User: The target is the ribonuclease P protein component from Lewinellaceae.

Target sequence: MSQRFPTSERLKSRREIGRLFSPGTGSVAAYPVRLLYRWAESPRGDQACQITFVVPKRKFKRAVDRNLLKRRMREAYRLNRELLLPQGPGGQVPEVSAGARPPQLILLLMYTGKEALPYAVIERKVKKVLTQLGERLAAGG

Starting binder: DERRRIAVEYIDLANEFGNLISEENLKAFLKSGLAPYKEEAKEFFKKNASDYSPKAQAVLREVLQ

Folding the sequences together gives this model.
Amino acid sequence: MSQRFPTSERLKSRREIGRLFSPGTGSVAAYPVRLLYRWAESPRGDQACQITFVVPKRKFKRAVDRNLLKRRMREAYRLNRELLLPQGPGGQVPEVSAGARPPQLILLLMYTGKEALPYAVIERKVKKVLTQLGERLAAGG
Amino acid sequence: DERRRIAVEYIDLANEFGNLISEENLKAFLKSGLAPYKEEAKEFFKKNASDYSPKAQAVLREVLQ
Repeated sequence: MSQRFPTSERLKSRREIGRLFSPGTGSVAAYPVRLLYRWAESPRGDQACQITFVVPKRKFKRAVDRNLLKRRMREAYRLNRELLLPQGPGGQVPEVSAGARPPQLILLLMYTGKEALPYAVIERKVKKVLTQLGERLAAGG
Repeated sequence: DERRRIAVEYIDLANEFGNLISEENLKAFLKSGLAPYKEEAKEFFKKNASDYSPKAQAVLREVLQ
């Protein structure tokens, strides 16, 4: 698995982002982050997951602060996304026949903290929500 | 406290993505997501509406009536 955050792992589809705002979207939280998740209607690329990162402008008026928090969340996700692996198509896409695509997980990670917290705190909680999601996927699958 | 935090998170998400999703879908999202936290959302919005975009304000006024 690449240590980089490839462009194909970025959630960019407006349609799939819009679907995260529909009933049935799941959520796990560990302050200062919340993770929304849903299965893609139309998987894109070869990654098991696509993710976008949100830092609310209401709480963080300066772009430099928002970009710092997004980088911290992205790095924490990039280093720990394997925590989803036992529950599904994480990491590798098996060859499929008959035009079937492996399922793809659509993720949104939101910073919910009151202030910019250190990387170590953010990483610990990103690991926690990824572990919790992995447990839910195993229990439901 | 937890309830207020969740309500605020829904409102912040709507504000951040309001230009990417239709007003109809935004209303549906907020109606469904804020239903358990409607009183907390009303209280917060009353005090903080000016922090949000005009589109988010309009949608929230309708949803929180």

All structures and outcomes here are computed, and none has experimental support.

The first trial is E16D+F44L. The binder's Glu16, in helix 1, touches target Val54, Pro56 and Lys57, hydrogen-bonding to the Lys57 backbone. Its Phe44, in helix 3, touches target Arg58. Can this variant out-bind the starting design?

Expert: No, it is predicted to tie, so the start remains the running best. Asp16 keeps the hydrogen bond but misses Val54, and Leu44 leaves the target. The lost contacts seem dispensable.

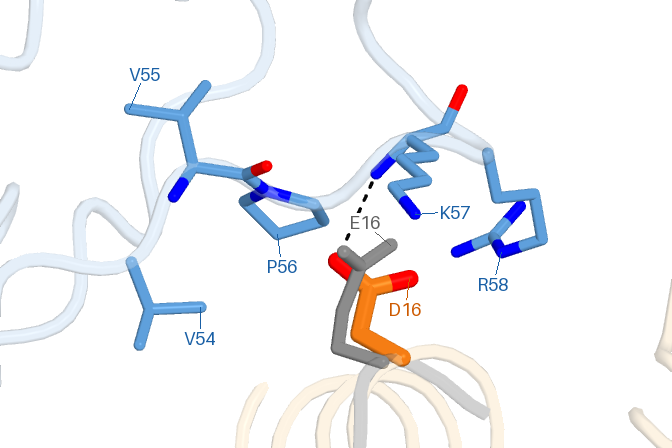
E16D beside target Val54 to Arg58, with the old side chain gray, the new one orange and target residues blue. In every panel, a dashed line is a polar contact in that particular model; the text goes by what most predictions agree on, which may be fewer bonds.

User: Asn25, in helix 2, grazes target Phe21. By your best estimate, does N25T strengthen, weaken or preserve binding?

Expert: It strengthens it, by this estimate, and is carried forward. Thr25 also just grazes Phe21, so the contacts don't explain the gain.

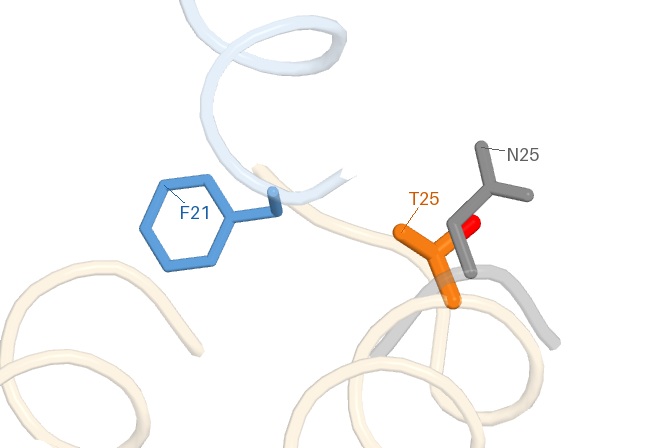
N25T beside target Phe21.

User: Tyr10, in helix 1, has no lasting hold on the target. Would the binder bind better or worse after Y10W?

Expert: Better, the prediction says, and Trp10 is kept. It lies against target Arg34 and Leu36, probably because its larger ring system reaches a strand surface that tyrosine cannot.

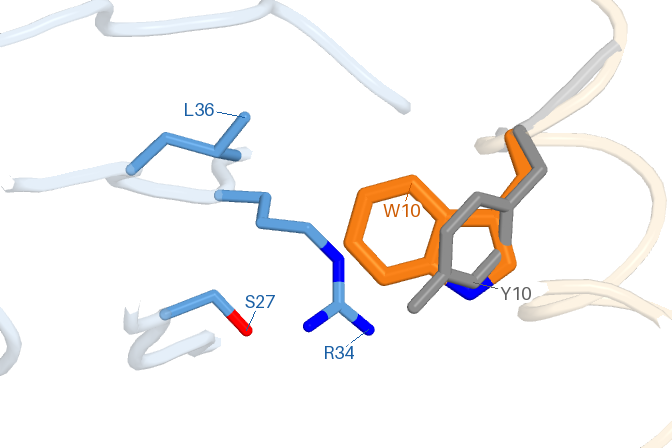
Y10W with target Ser27, Arg34 and Leu36.

User: Leu20, ending helix 1, rests against target Arg14 and Ile17. If L20I were the only difference from the running best, would binding remain the same?

Expert: Yes, it is expected to, so Leu20 stays. Ile20 keeps only Arg14, but the binder's Ile21 picks up Ile17, perhaps compensating.

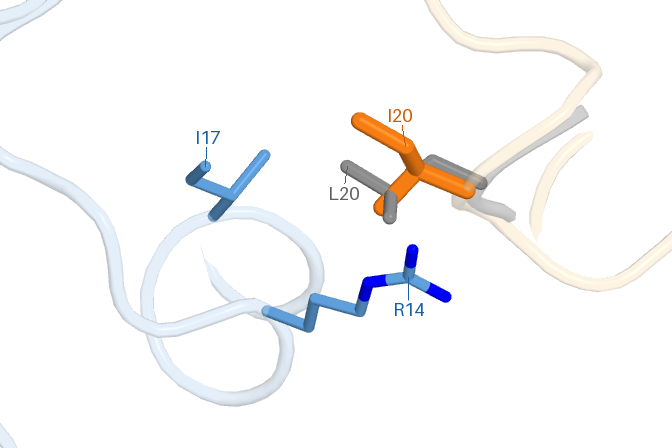
L20I with target Arg14 and Ile17.

User: The binder's Ile21, in the following loop, touches target Phe21. Is this binder improved by I21V?

Expert: It appears not; predicted binding worsens, and Ile21 stays. Val21 meets target Gly18 instead, so the shorter side chain may give too little cover to Phe21 in this design.

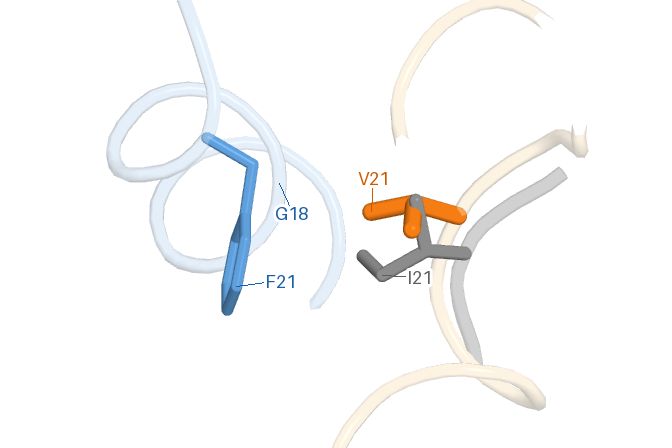
I21V with target Gly18 and Phe21.

User: Arg5, in helix 1, touches target Tyr31, and Thr25 grazes target Phe21. Does the R5V+T25L variant retain less affinity than the running best?

Expert: Yes, far less is predicted, and both are dropped. Val5 loses the target, while Leu25 meets target Gly18. The binder's Trp10 loses Arg34 and Leu36, and its Leu20 loses Arg14. That suggests a shifted helix 1, for which either substitution could be responsible.

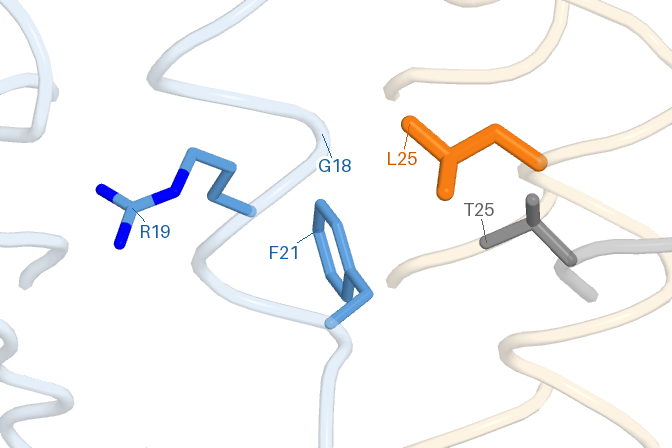
T25L with target Gly18, Arg19 and Phe21.

User: Neither the binder's Ser22, in the loop, nor its Ser32 in helix 2 makes steady contact. Can S22P+S32R out-bind the running best?

Expert: Yes, in the prediction it can, and both carry forward. Arg32 hydrogen-bonds to the backbone of target Phe21 and lies along target Ser22 and Pro23, while the binder's Ile21 gains target Ile17. Pro22 stays off the target but may stiffen the loop. The credit cannot be divided.

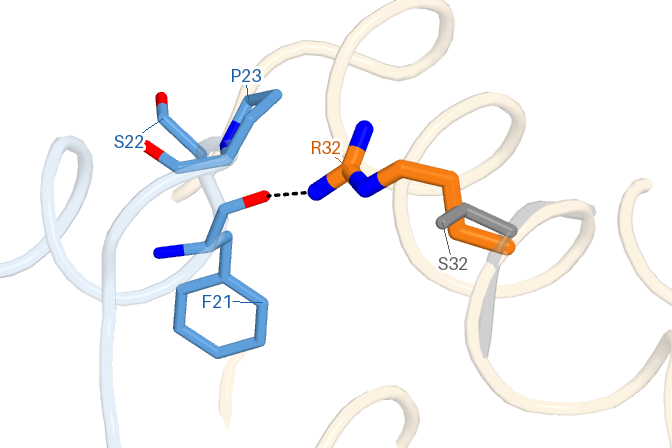
S32R with target Phe21, Ser22 and Pro23.

User: Ile21 now touches target Ile17 and Phe21. Do you estimate that I21V strengthens, weakens or preserves binding here?

Expert: It preserves it, by this estimate, and Ile21 stays. Val21 loses Ile17 but this time holds Phe21. With Pro22 and Arg32 present, the binder may better tolerate the shorter side chain.

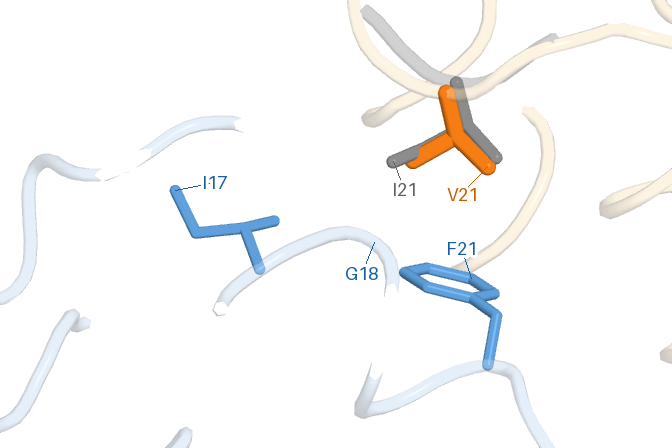
I21V with target Ile17, Gly18 and Phe21.

User: Leu20 still meets target Arg14 and Ile17. Would this running best bind better or worse after L20I?

Expert: Neither; predicted binding is similar, and Leu20 remains. Ile20 again touches only Arg14, suggesting that reaching Ile17 from here matters little.

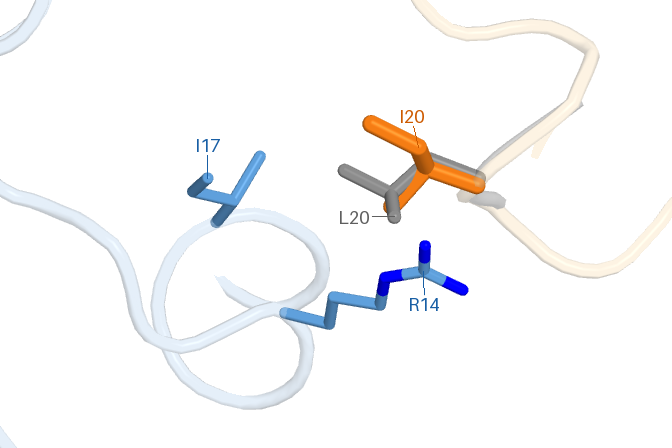
L20I beside target Arg14 and Ile17.

User: L20E+A28S replaces that same leucine and Ala28, a helix 2 residue without steady contact. With only these differences, would binding remain the same?

Expert: Yes, as modelled, and neither is kept. Glu20 merely brushes target Arg14, and Ser28 stays off the target. The opposite charges yield no salt bridge.

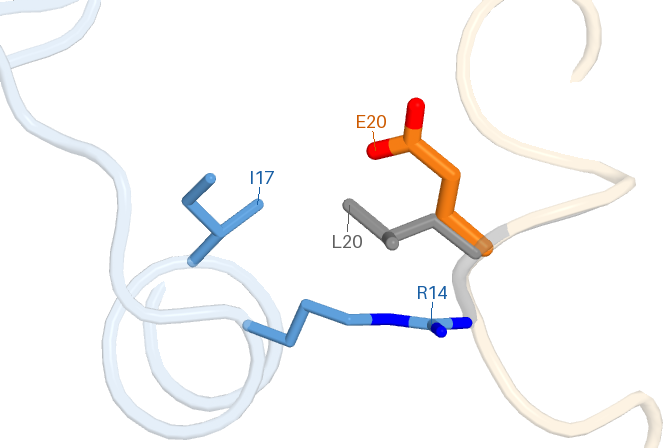
L20E with target Arg14 and Ile17.

User: Glu16 touches target Val54, Pro56 and Lys57, while Arg32 holds target Phe21 to Pro23. Is the binder improved by E16T+R32A?

Expert: It appears not; predicted binding worsens greatly, and both are discarded. Thr16 keeps only Val54, and Ala32 loses the target. The binder's Trp10 also loses Arg34, and its Leu13 loses Leu108. Removing both hydrogen bonds to the target backbone plausibly loosens the fit, though neither substitution is tested alone.

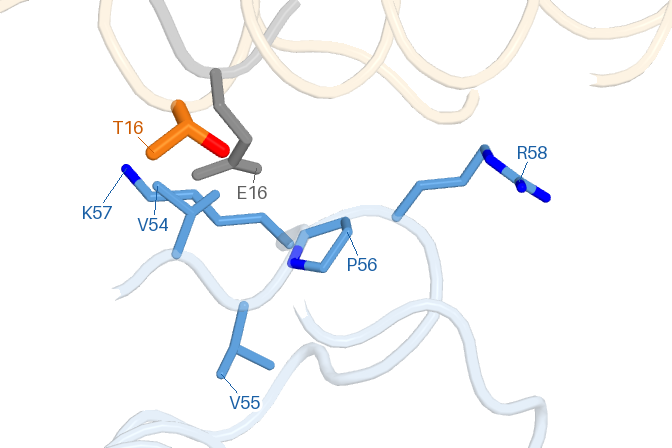
E16T with target Val54 to Arg58.

User: Glu9, in helix 1, forms a salt bridge with target Arg34 and touches target Thr112. Does E9Q retain less affinity than the running best?

Expert: No, its predicted affinity is about the same, and Glu9 stays. Gln9 hydrogen-bonds to Arg34 and touches target Met110 and Thr112, so a neutral polar partner seems sufficient.

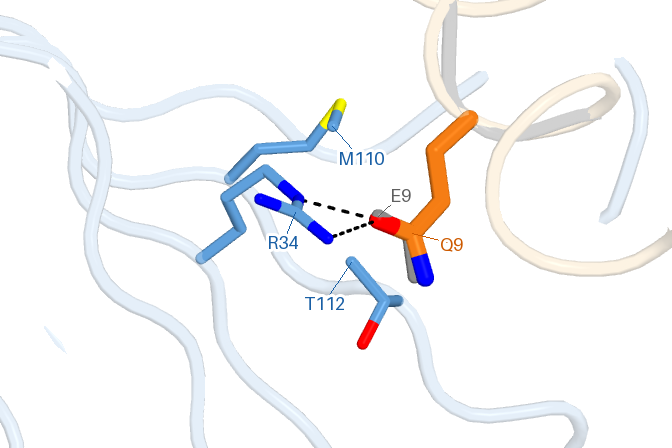
E9Q with target Arg34, Met110 and Thr112.

User: Can E9M, replacing that same partner of Arg34 and Thr112, out-bind the running best?

Expert: No, it is predicted to fall far short and is dropped. Met9 lies against target Arg34 and Leu36 with no polar bond. Other contacts rearrange: the binder's Glu2 pairs with Arg34, and its Trp10 trades Arg34 for target Phe21. A polar group at position 9 probably helps keep helix 1 aligned.

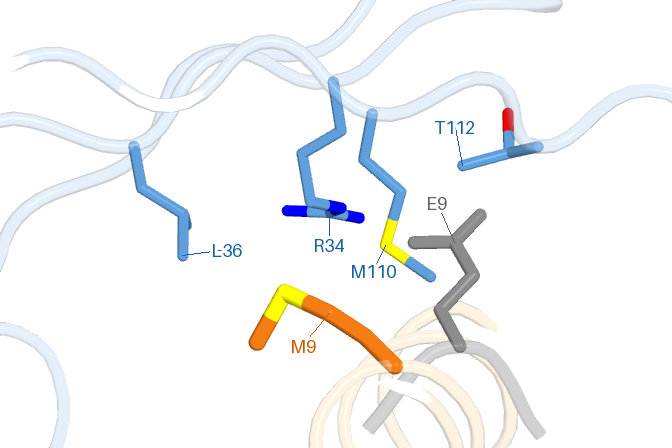
E9M with target Arg34, Leu36, Met110 and Thr112.

User: Leu20 touches target Arg14 and Ile17, and Ile21 touches target Ile17 and Phe21. What is your estimate for L20I+I21V: stronger, weaker or preserved binding?

Expert: Preserved, by this estimate, and the running best stands. Ile20 keeps Arg14 and Val21 keeps Phe21. Both lose Ile17, which again appears to be a secondary contact for these positions.

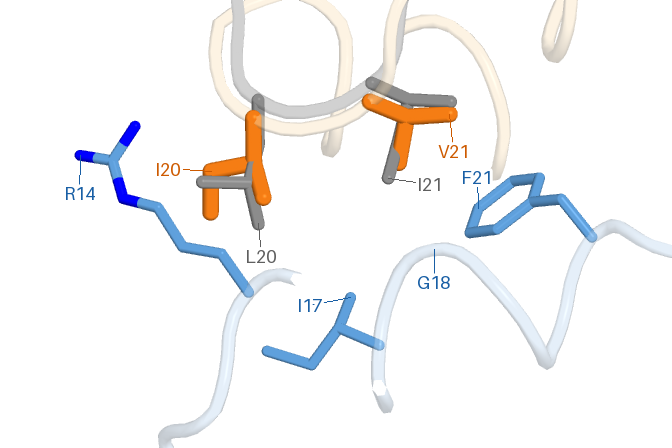
L20I+I21V with target Arg14, Ile17, Gly18 and Phe21.

User: Would binding be better or worse after L20E alone, replacing the leucine against target Arg14 and Ile17?

Expert: Neither; it is expected to be similar, so Leu20 stays. Glu20 hydrogen-bonds to Arg14 through its own backbone. This position apparently doesn't require a hydrophobic side chain.

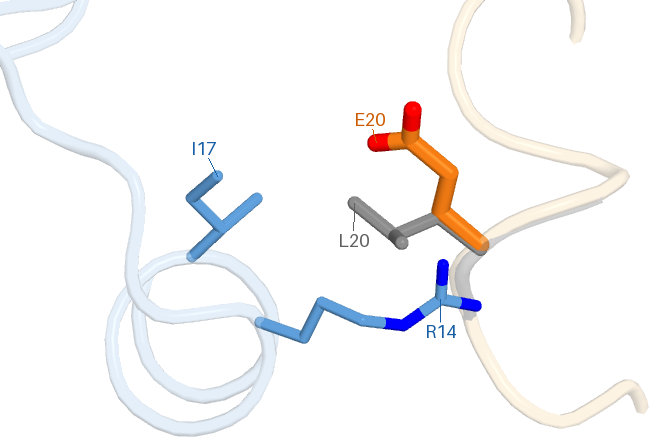
L20E beside target Arg14 and Ile17.

User: Phe29, in helix 2, sits against target Phe21. If F29A were the only difference, would binding remain the same?

Expert: No, it is predicted to decrease sharply, so Phe29 stays. Ala29 still touches Phe21, but the binder's Trp10 loses Arg34 and Leu36, and its Glu16 no longer rests against Lys57. The large ring may brace the binder so that helix 1 seats properly.

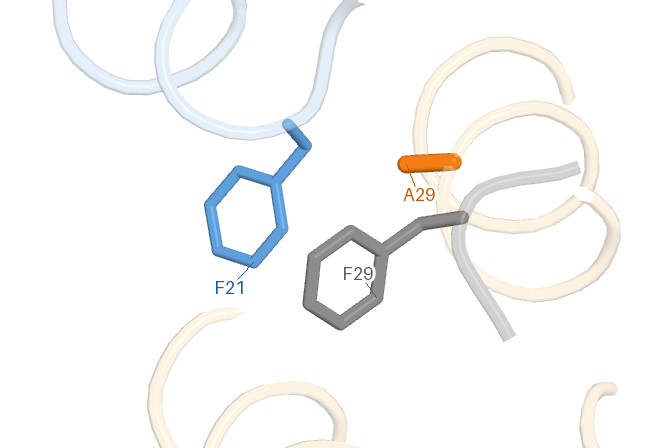
F29A with target Phe21.

User: Leu13, in helix 1, touches target Phe21, Leu108 and Met110, and Phe29 also meets Phe21. Is the binder improved by L13N+F29Y?

Expert: It appears not; predicted binding is far worse, and neither is kept. The binder cannot be placed reliably, so its new contacts are unknown. Both substitutions bring polar groups to a hydrophobic patch, a likely cost that cannot be pinned on either one.

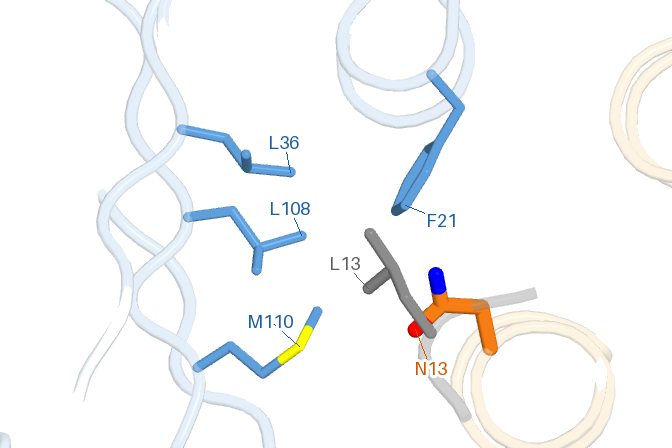
L13N with target Phe21, Leu36, Leu108 and Met110.

User: Asn19, in helix 1, lightly brushes target Arg14. Does N19D retain less affinity than the running best?

Expert: No, it retains about the same in the prediction, and Asn19 stays. Asp19 makes no lasting contact, so its charge seems to find no partner.

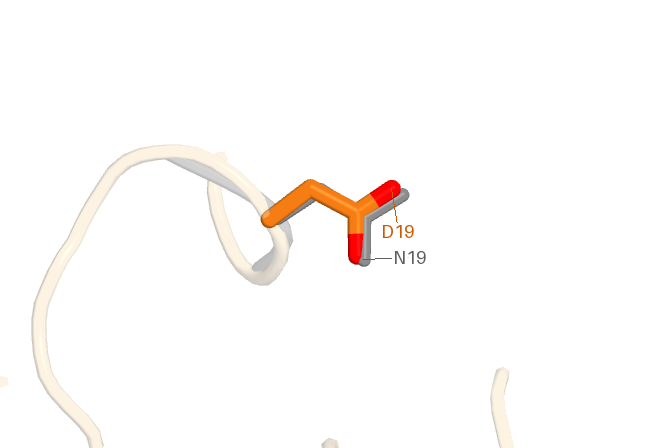
N19D, with no target residue close enough to be drawn.

User: Which design is best overall, and what does this target want from a binder?

Expert: The best carries Y10W+S22P+N25T+S32R and is predicted to bind far better than the start, with a confidently modelled interface.

Final binder: DERRRIAVEWIDLANEFGNLIPEETLKAFLKRGLAPYKEEAKEFFKKNASDYSPKAQAVLREVLQ

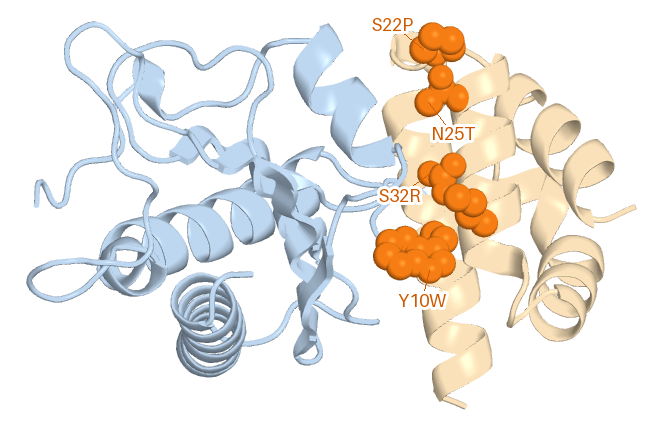
The final complex, with the target pale blue, the binder pale orange and side chains that differ from the start as orange spheres.

The predictions favor hydrophobic cover for the target's Phe21, Val54, Leu108 and Met110, supplied by the binder's Leu13, Phe17, Ile21, Leu26 and Phe29. They also favor a large aromatic, Trp10, against target Arg34 and Leu36.

Around that core, they favor polar anchors: glutamate or glutamine at position 9 for target Arg34, and Glu16 and Arg32 for the target backbone at Lys57 and Phe21. Aspartate appears tolerable at 16. The binder's Asp12, Asp51 and Tyr52 meet target Arg58, though none is tested by substitution. Thr25 is favored for unclear reasons, and Pro22 only alongside Arg32.

Positions 19 and 20 accept the substitutions tried without predicted gain, while Val21 is tolerated only once Pro22 and Arg32 are present. The predictions argue against methionine at 9, alanine at 29, and the pairs R5V+T25L, E16T+R32A and L13N+F29Y.